# Pairing strands with a Peptidase M15C domain-containing protein

An exposed β-strand poses a double chemical problem: its backbone needs hydrogen-bond partners, while its side chains may need either an oily cover or an opposite charge. This site, on a Peptidase M15C domain-containing protein from Sutterellaceae, mixes strands and helices, with hydrophobic residues set among lysines and arginines.

Target sequence: MKGNSYPANCTVSREKLRYLKVLHYTADNRIRLGEMVVNQAISQDVLDVFKILFKNRYPIEKMVLIDNYGADDEKSMSENNSSAFNFRFVQGTRVLSNHSHGMAIDINPLFNPYVVKTNKGTFVSPKAGMPYVDREQNFVYKISADDLCVQEFKKRGFEWGGDWKTRKDYQHFEKTK

Starting binder, a 67-residue minibinder: DDDDDDDEFLSSEIVTYEDPDGRERKALLVYLRRNRNGRSETLPDAYLLDDPDADPDSDAFVSRPYR

Modelled complex:
Amino acid sequence: MKGNSYPANCTVSREKLRYLKVLHYTADNRIRLGEMVVNQAISQDVLDVFKILFKNRYPIEKMVLIDNYGADDEKSMSENNSSAFNFRFVQGTRVLSNHSHGMAIDINPLFNPYVVKTNKGTFVSPKAGMPYVDREQNFVYKISADDLCVQEFKKRGFEWGGDWKTRKDYQHFEKTK
Amino acid sequence: DDDDDDDEFLSSEIVTYEDPDGRERKALLVYLRRNRNGRSETLPDAYLLDDPDADPDSDAFVSRPYR
């Protein structure tokens, strides 16, 4: 399997990155092995959260290294794949994505889309996440402001993208310095 | 604090998990009582019993160098 999440022009040292194996439940109560790459600065926090989520059977559908999707965020998210490190620039810019430092994690992204309203309309990512933009609806794998995942990441100093004001990123947890 | 020296074994169980290739595998879950900041908590350690990459670092909930 050929990976693109760590390209030749990556500015993050490999020594700053940690590989994680965790167990997680699906919504239909199966147990899967999850794999993720994160910055060493958050690796213990992330492992501690995943232990608590596993103990409480918090549903995560899939956690496969993003290189299995050729590091294609849209494809990975459309399959509801939880992921973290992916070195890339924001499309059409020279700005690094939030995941390029391994300090951000996406959970159940298909059901927890990125949403921003513009004067040209509403942008949703992944595109397949459009049915899940209305957060007043109930659906499986939904992350809400008071759920266990949000609480446990916030206890460890992470922000949840669902709390952001000008845009929403309901899948997204990040720890900035 | 003394939580590293005296974790208390509570129970263990074997569970079945699916690896990333879709194969059924077994893990041993070990539940320990740990004292952190004067609070008792129970969280599992997980040992992947038939991981094909089995080496000393094959356990779950443990970080490894990225290669």
């Amino acid at each position: 399997m050929k990976g693109n999440s760590y390209p030749a022009n990556c500015t993050v040292s490999r020594e700053k990155l940690r590989y994680l194996k965790v167990l997680h439940y699906t919504a239909d109560n199966r147990i899967r092995l999850g794999e993720m790459v994160v910055n060493q600065a958050i690796s213990q926090d992330v492992l501690d959260v995943f232990k608590i989520l596993f103990k409480n059977r918090y549903p995560i559908e899939k956690m496969v290294l993003i290189d299995n999707y050729g590091a294609d965020d849209e494809k990975s998210m459309s399959e509801n794949n939880s992921s973290a490190f992916n070195f890339r620039f924001v499309q059409g810019t020279r700005v690094l994505s939030n995941h390029s430092h391994g300090m951000a994690i996406d959970i159940n992204p298909l059901f927890n889309p990125y949403v921003v309203k513009t004067n040209k309309g509403t942008f949703v990512s992944p595109k397949a996440g459009m049915p899940y933009v209305d957060r007043e609806q109930n659906f499986v794998y939904k992350i809400s402001a008071d759920d266990l995942c949000v609480q446990e990441f916030k206890k460890r100093g992470f922000e949840w993208g669902g709390d952001w004001k000008t845009r929403k990123d309901y899948q997204h947890f990040e720890k900035t310095k | 604090d003394d939580d590293d020296d005296d974790d208390e074994f509570l129970s263990s169980e074997i569970v079945t998990y699916e690896d990333p290739d879709g194969r059924e595998r077994k893990a041993l879950l070990v539940y320990l009582r740990r004292n952190r900041n004067g609070r008792s908590e129970t969280l599992p350690d997980a040992y992947l019993l038939d991981d094909p990459d089995a080496d000393p670092d094959s356990d779950a909930f443990v970080s490894r160098p990225y290669r």

All structures and binding effects here are computed, and only experiments could confirm them. Each mutant is compared with the working design, the best one so far.

## Strand 4 and its neighbors

What do F61→S and R64→M do together? Binder F61 packs against target V22, L23, F50, K51 and F54 and pairs its backbone with K21. Binder R64 pairs with and rests on target Y19.

Result: The pair is predicted to be deleterious and is dropped. M64 keeps arginine's contacts, but S61 only grazes the target, so the missing ring is the likelier cause.

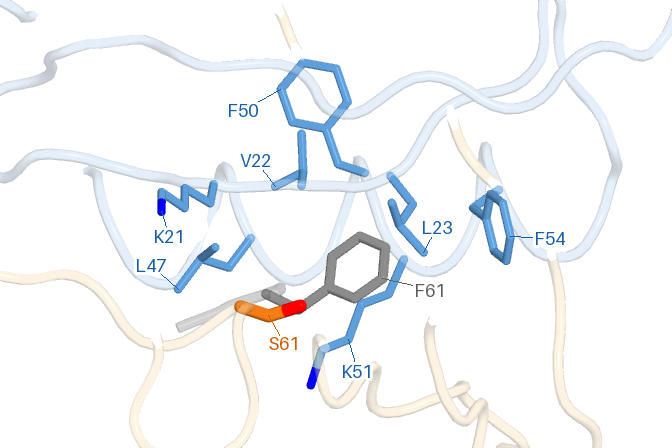
F61→S near target L23, F50 and F54, with the old side chain gray, the new one orange and target residues blue. In every panel, a dashed line is a polar contact in that particular model; some don't hold up in repeat predictions, and the text doesn't count them.

How do Y17→I and Y66→D fare? Binder Y17 covers target L23, I31 and L33. Binder Y66 lies against target Y6, R14, L17, R18 and V37.

Result: This mutant is computed to be unfavorable. I17 misses target L33, while D66 gains a salt bridge to R14 but leaves Y6 and R18. The charge pair apparently cannot repay the lost packing.

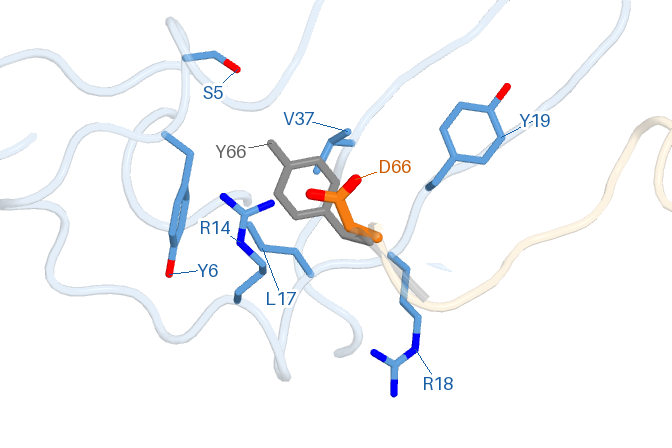
Y66→D beside target Y6, R14, L17 and V37.

What about L29→I with R64→L? Binder L29 touches target F54, and R64 sits on target Y19.

Result: These edits are predicted to be beneficial, and both enter the working design. Each residue keeps its partner, and binder V62 gains backbone pairing with target K21. Removing a positive charge near target R18 and K21 may help, though neither edit is tested alone.

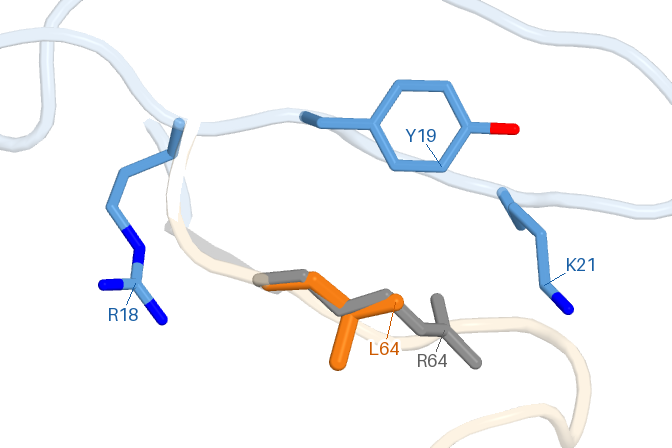
R64→L beside target R18, Y19 and K21.

What follows from A60→K and Y66→E? Binder A60 touches target V22 and L23, while Y66 fills the patch around target Y6 and V37.

Result: The combination is predicted to be damaging. The binder shifts, K60 barely reaches the target and E66 holds no steady contact. Long charged side chains probably suit these packing sites poorly.

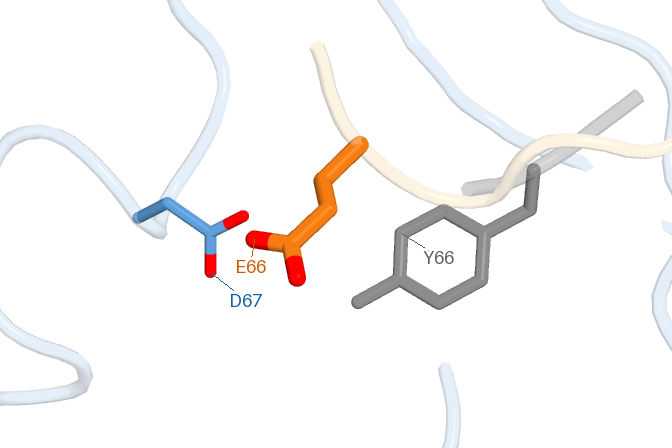
Y66→E near target D67, with the old binder laid onto the new pose.

## The hydrophobic patches

How does the interface respond to Y17→A and A46→D? Binder Y17 spans target L23, I31 and L33, and A46 grazes L23.

Result: The edits are predicted to be strongly deleterious. A17 reaches only target I31, and D46 has no stable partner. Uncovering a hydrophobic patch while placing a charge nearby could explain the loss.

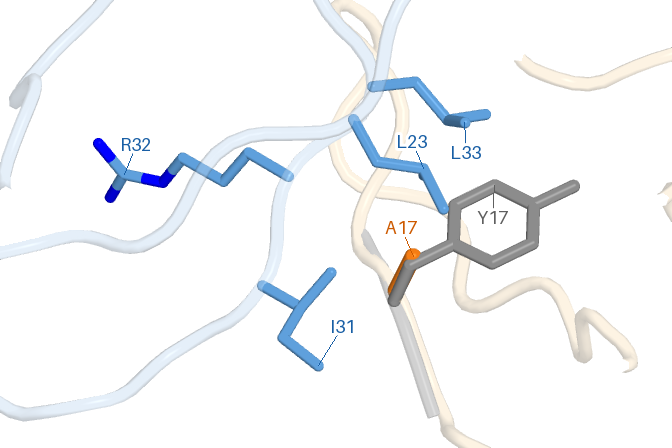
Y17→A beside target L23, I31 and L33.

What happens with F61→Y and V62→L? Binder F61 sits between target L23, F50 and F54, and both residues pair with target K21.

Result: The computed effect is unfavorable. Y61 hydrogen-bonds to the backbone of target L23 but leaves F54, and neither residue keeps its pairing with K21. The added hydroxyl or the loss of strand-favoring valine may disturb the fit.

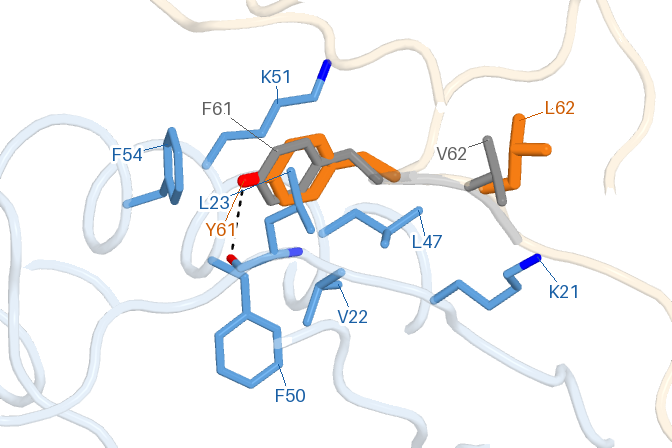
F61→Y and V62→L near target K21, L23, F50 and F54.

What about A27→M, F61→E and Y66→I? Binder A27 skims target L23, while F61 and Y66 occupy the patches around target F50 and V37, respectively.

Result: This trio is predicted to be very harmful. No reliable binding arrangement emerges, so the new contacts are unknown. Losing both rings and putting a charge in a hydrophobic site is a plausible cause.

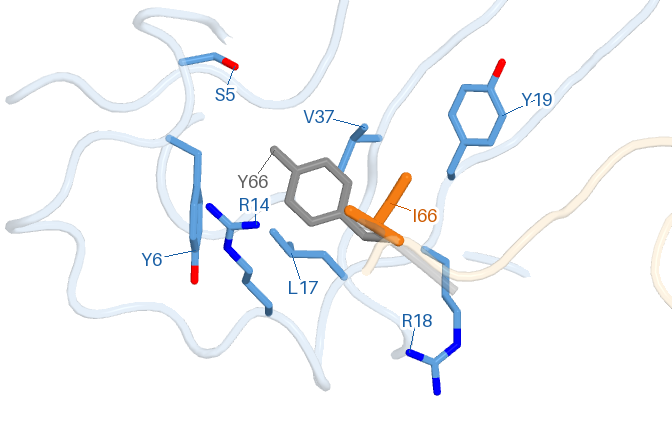
Y66→I near target Y6, R14, L17 and V37.

## Along the strands and loops

What do D19→V and S63→I bring? Binder D19 brushes target L33, and S63 hydrogen-bonds to target R18.

Result: The pair is predicted to be neutral and is not kept. V19 makes no lasting contact, while I63 trades the hydrogen bonds for packing on target R18, L20, S43, Q44 and L47. Those bonds appear replaceable.

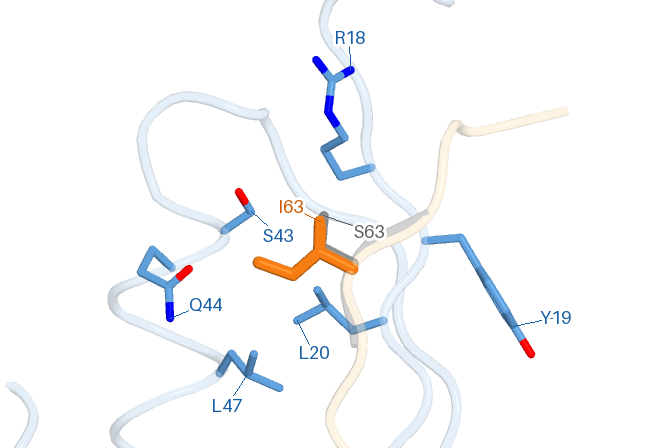
S63→I among target R18, L20, S43, Q44 and L47.

How do V15→A, L43→F and D59→L compare? Binder V15 touches target I31, L43 lies on target K51 and I52, and D59 skims target K21.

Result: All three together are predicted to be tolerated, without a gain. A15 nearly loses target I31, F43 keeps only K51, and L59 makes a backbone hydrogen bond to K21. Small gains and losses may cancel.

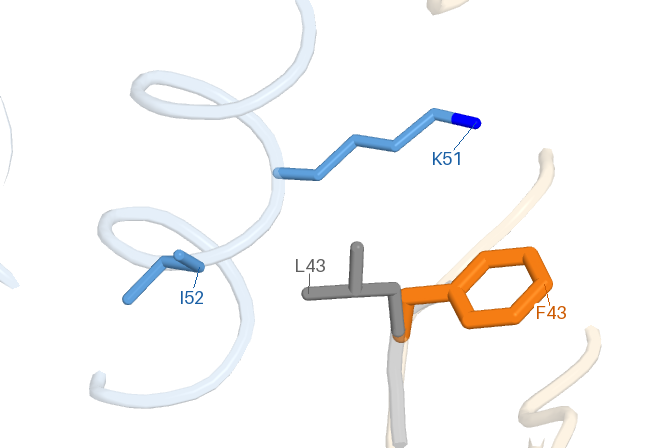
L43→F beside target K51 and I52.

What comes of T16→V and R67→L? Binder T16 grazes target I31, and the backbone of R67 hydrogen-bonds to target R14.

Result: Harmless is the prediction, and the working design stays. Both contacts persist, suggesting that neither depends much on its side chain.

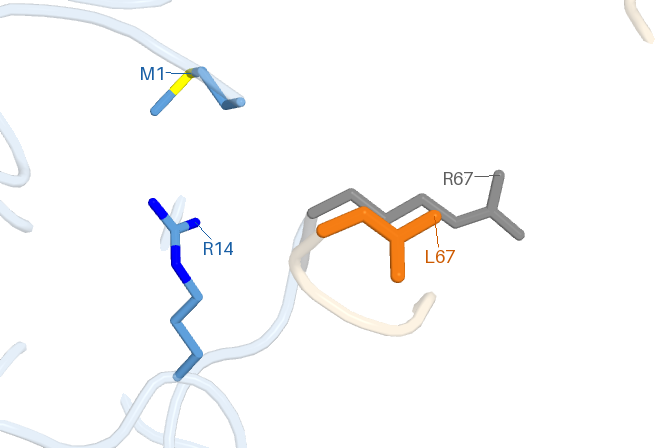
R67→L near target M1 and R14.

What is the effect of Y17→K with I29→L? Binder Y17 covers the patch around target I31, and I29 touches target F54.

Result: The mutant is computed to be highly unfavorable. The binder moves, both positions lose steady contact, and binder E18 loses its salt bridge to target R30. Since the starting design accommodates L29, lysine on a hydrophobic patch is the stronger suspect.

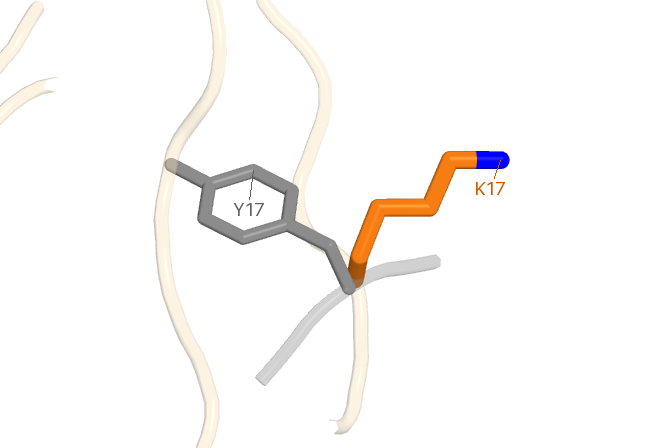
Y17→K with the old binder laid onto the new pose and no target residue close enough to draw.

How do D7→F, T42→I and S63→A fare? Binder D7 has no steady partner, T42 packs on target K55 and bonds to it through the backbone, and S63 hydrogen-bonds to target R18.

Result: The set is predicted to be advantageous and joins the working design. F7 remains unengaged, I42 and A63 pack on target K55 and R18 without the hydrogen bonds, and binder R34 gains a salt bridge to target D48. That bridge may contribute, but the contacts single out no edit.

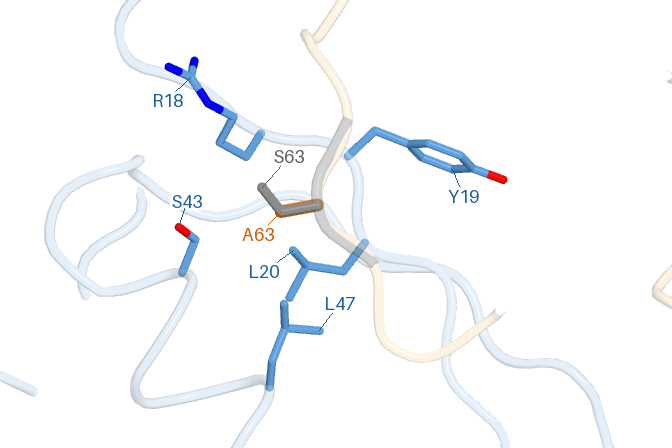
S63→A near target R18, L20 and S43.

What about T16→P and R39→V? Binder T16 brushes target I31, and R39 sits near the like-charged target R156.

Result: These edits are predicted to be neutral and are left out. P16 still skims target I31, and V39 has no steady contact. The apparent repulsion may have cost little.

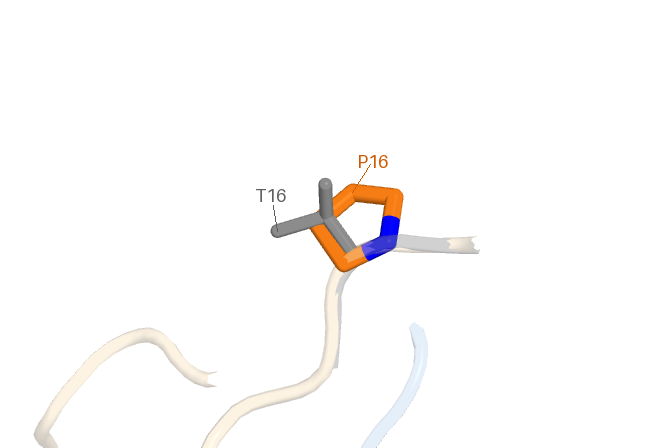
T16→P, with no target residue close enough to draw.

What changes with F61→L and A63→N? Binder F61 reaches from target V22 to F50 and F54, and A63 rests on target R18.

Result: A harmful effect is predicted. N63 restores hydrogen bonds to target R18, but L61 loses F50, F54 and the pairing with K21. Leucine seems too small to replace the ring, although asparagine could share the blame.

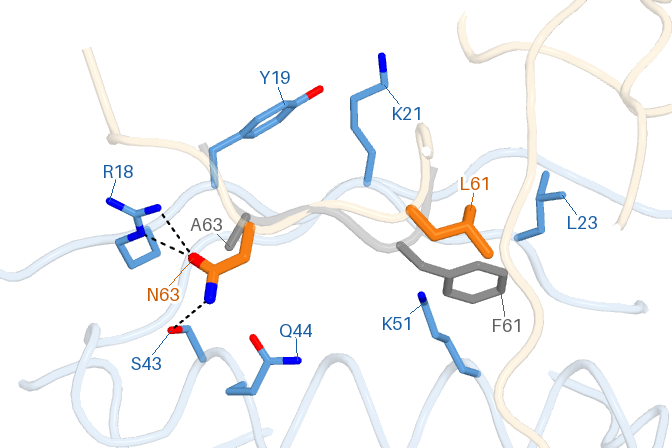
F61→L and A63→N near target R18, K21, L23 and K51.

## Strand 3 and the periphery

What do D5→A and P20→L do? Binder D5 has no stable target contact, and P20 touches target L33.

Result: The prediction is neutral, so neither is kept. A5 stays unengaged, and L20 adds contact with target E35, which appears to matter little.

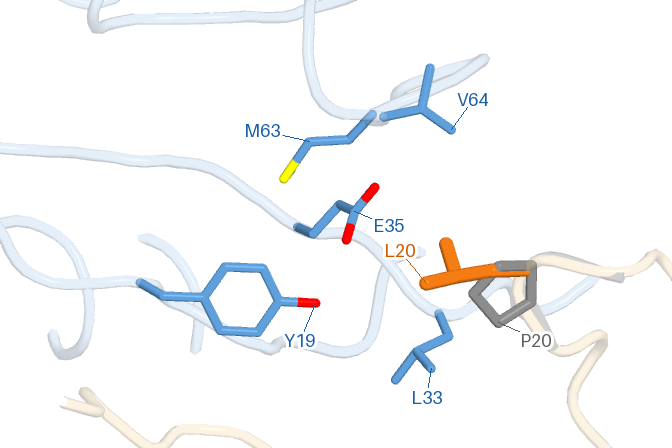
P20→L beside target L33 and E35.

How does the binder take A27→K, P44→N and A46→F? Its A27 and A46 both skim target L23, while P44 packs on target K51 and hydrogen-bonds to it through the backbone.

Result: The combination is predicted to be severely damaging, and no trustworthy complex is modelled. Larger side chains may crowd target L23, or losing proline may loosen strand 3, but both explanations are tentative.

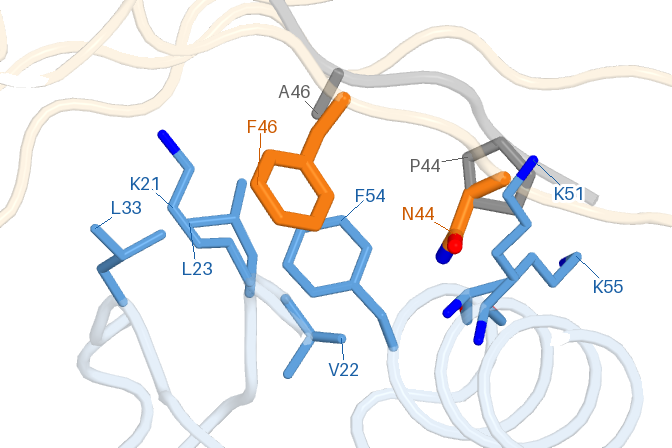
P44→N and A46→F near target L23, K51 and F54, with the mutant laid onto the earlier design's pose.

What if P20→L comes with L32→Y? Binder P20 lies on target L33, and L32 has no steady partner.

Result: This pair is predicted to be tolerated but is not adopted. L20 again reaches target E35, and Y32 hydrogen-bonds to target K51. Such a bond may gain little over water.

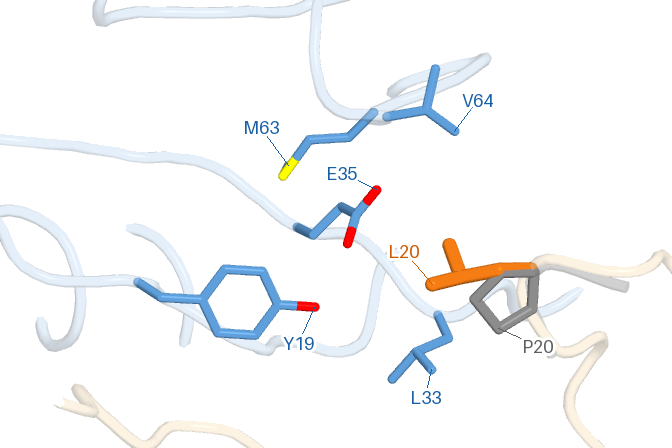
P20→L near target Y19, L33 and E35.

What about D57→N and D59→Y? The backbone of binder D57 hydrogen-bonds to target K21, which D59 only brushes.

Result: The edits are predicted to be harmless, leaving the working design unchanged. N57 loses the bond, and Y59 barely meets target K21. This loop seems to contribute little.

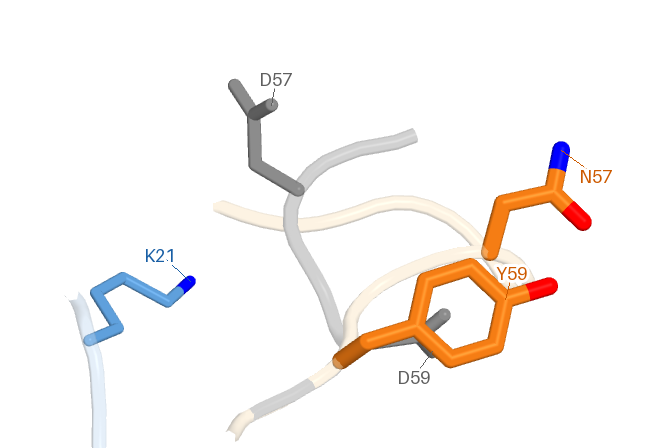
D57→N and D59→Y near target K21.

## The whole interface

The best design overall carries D7→F, L29→I, T42→I, S63→A and R64→L. It is predicted to bind better than the start, with a confidently modelled interface.

Final binder: DDDDDDFEFLSSEIVTYEDPDGRERKALIVYLRRNRNGRSEILPDAYLLDDPDADPDSDAFVALPYR

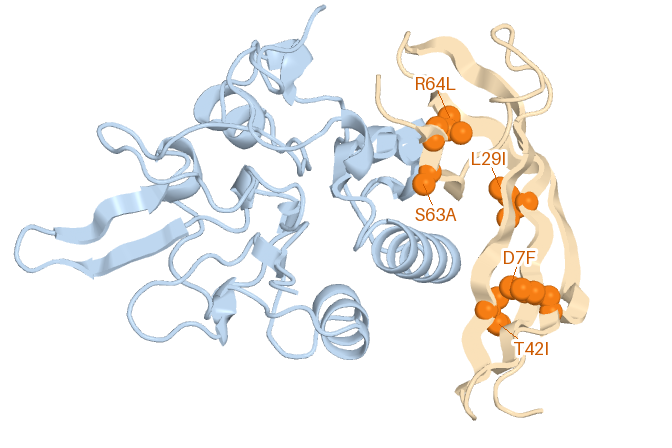
The final complex, with the target pale blue, the binder pale orange and side chains that differ from the start as orange spheres.

The predictions favor three aromatic anchors on the binder: Y17 over target L23, I31 and L33; F61 against target V22, L23, F50 and F54; and Y66 among target Y6, R14, L17 and V37. Every mutant that replaces one is predicted to be worse, though each also carries other edits.

Around these anchors, the favored design pairs the backbone of binder E18 with target I31 and L33, and strand 4 with target Y19 and K21. Salt bridges link binder E18 to target R30 and R32, binder D45 to target K51, and binder R34 to target D48. Nonpolar side chains suit binder positions 29, 42, 63 and 64, while 16, 20, 59 and 67 appear permissive.

The predictions argue against shrinking the anchors or giving them a charge, even to gain a salt bridge. More tentatively, they favor keeping binder P44 and avoiding bulk or charge at binder positions 27, 46 and 60, near target L23.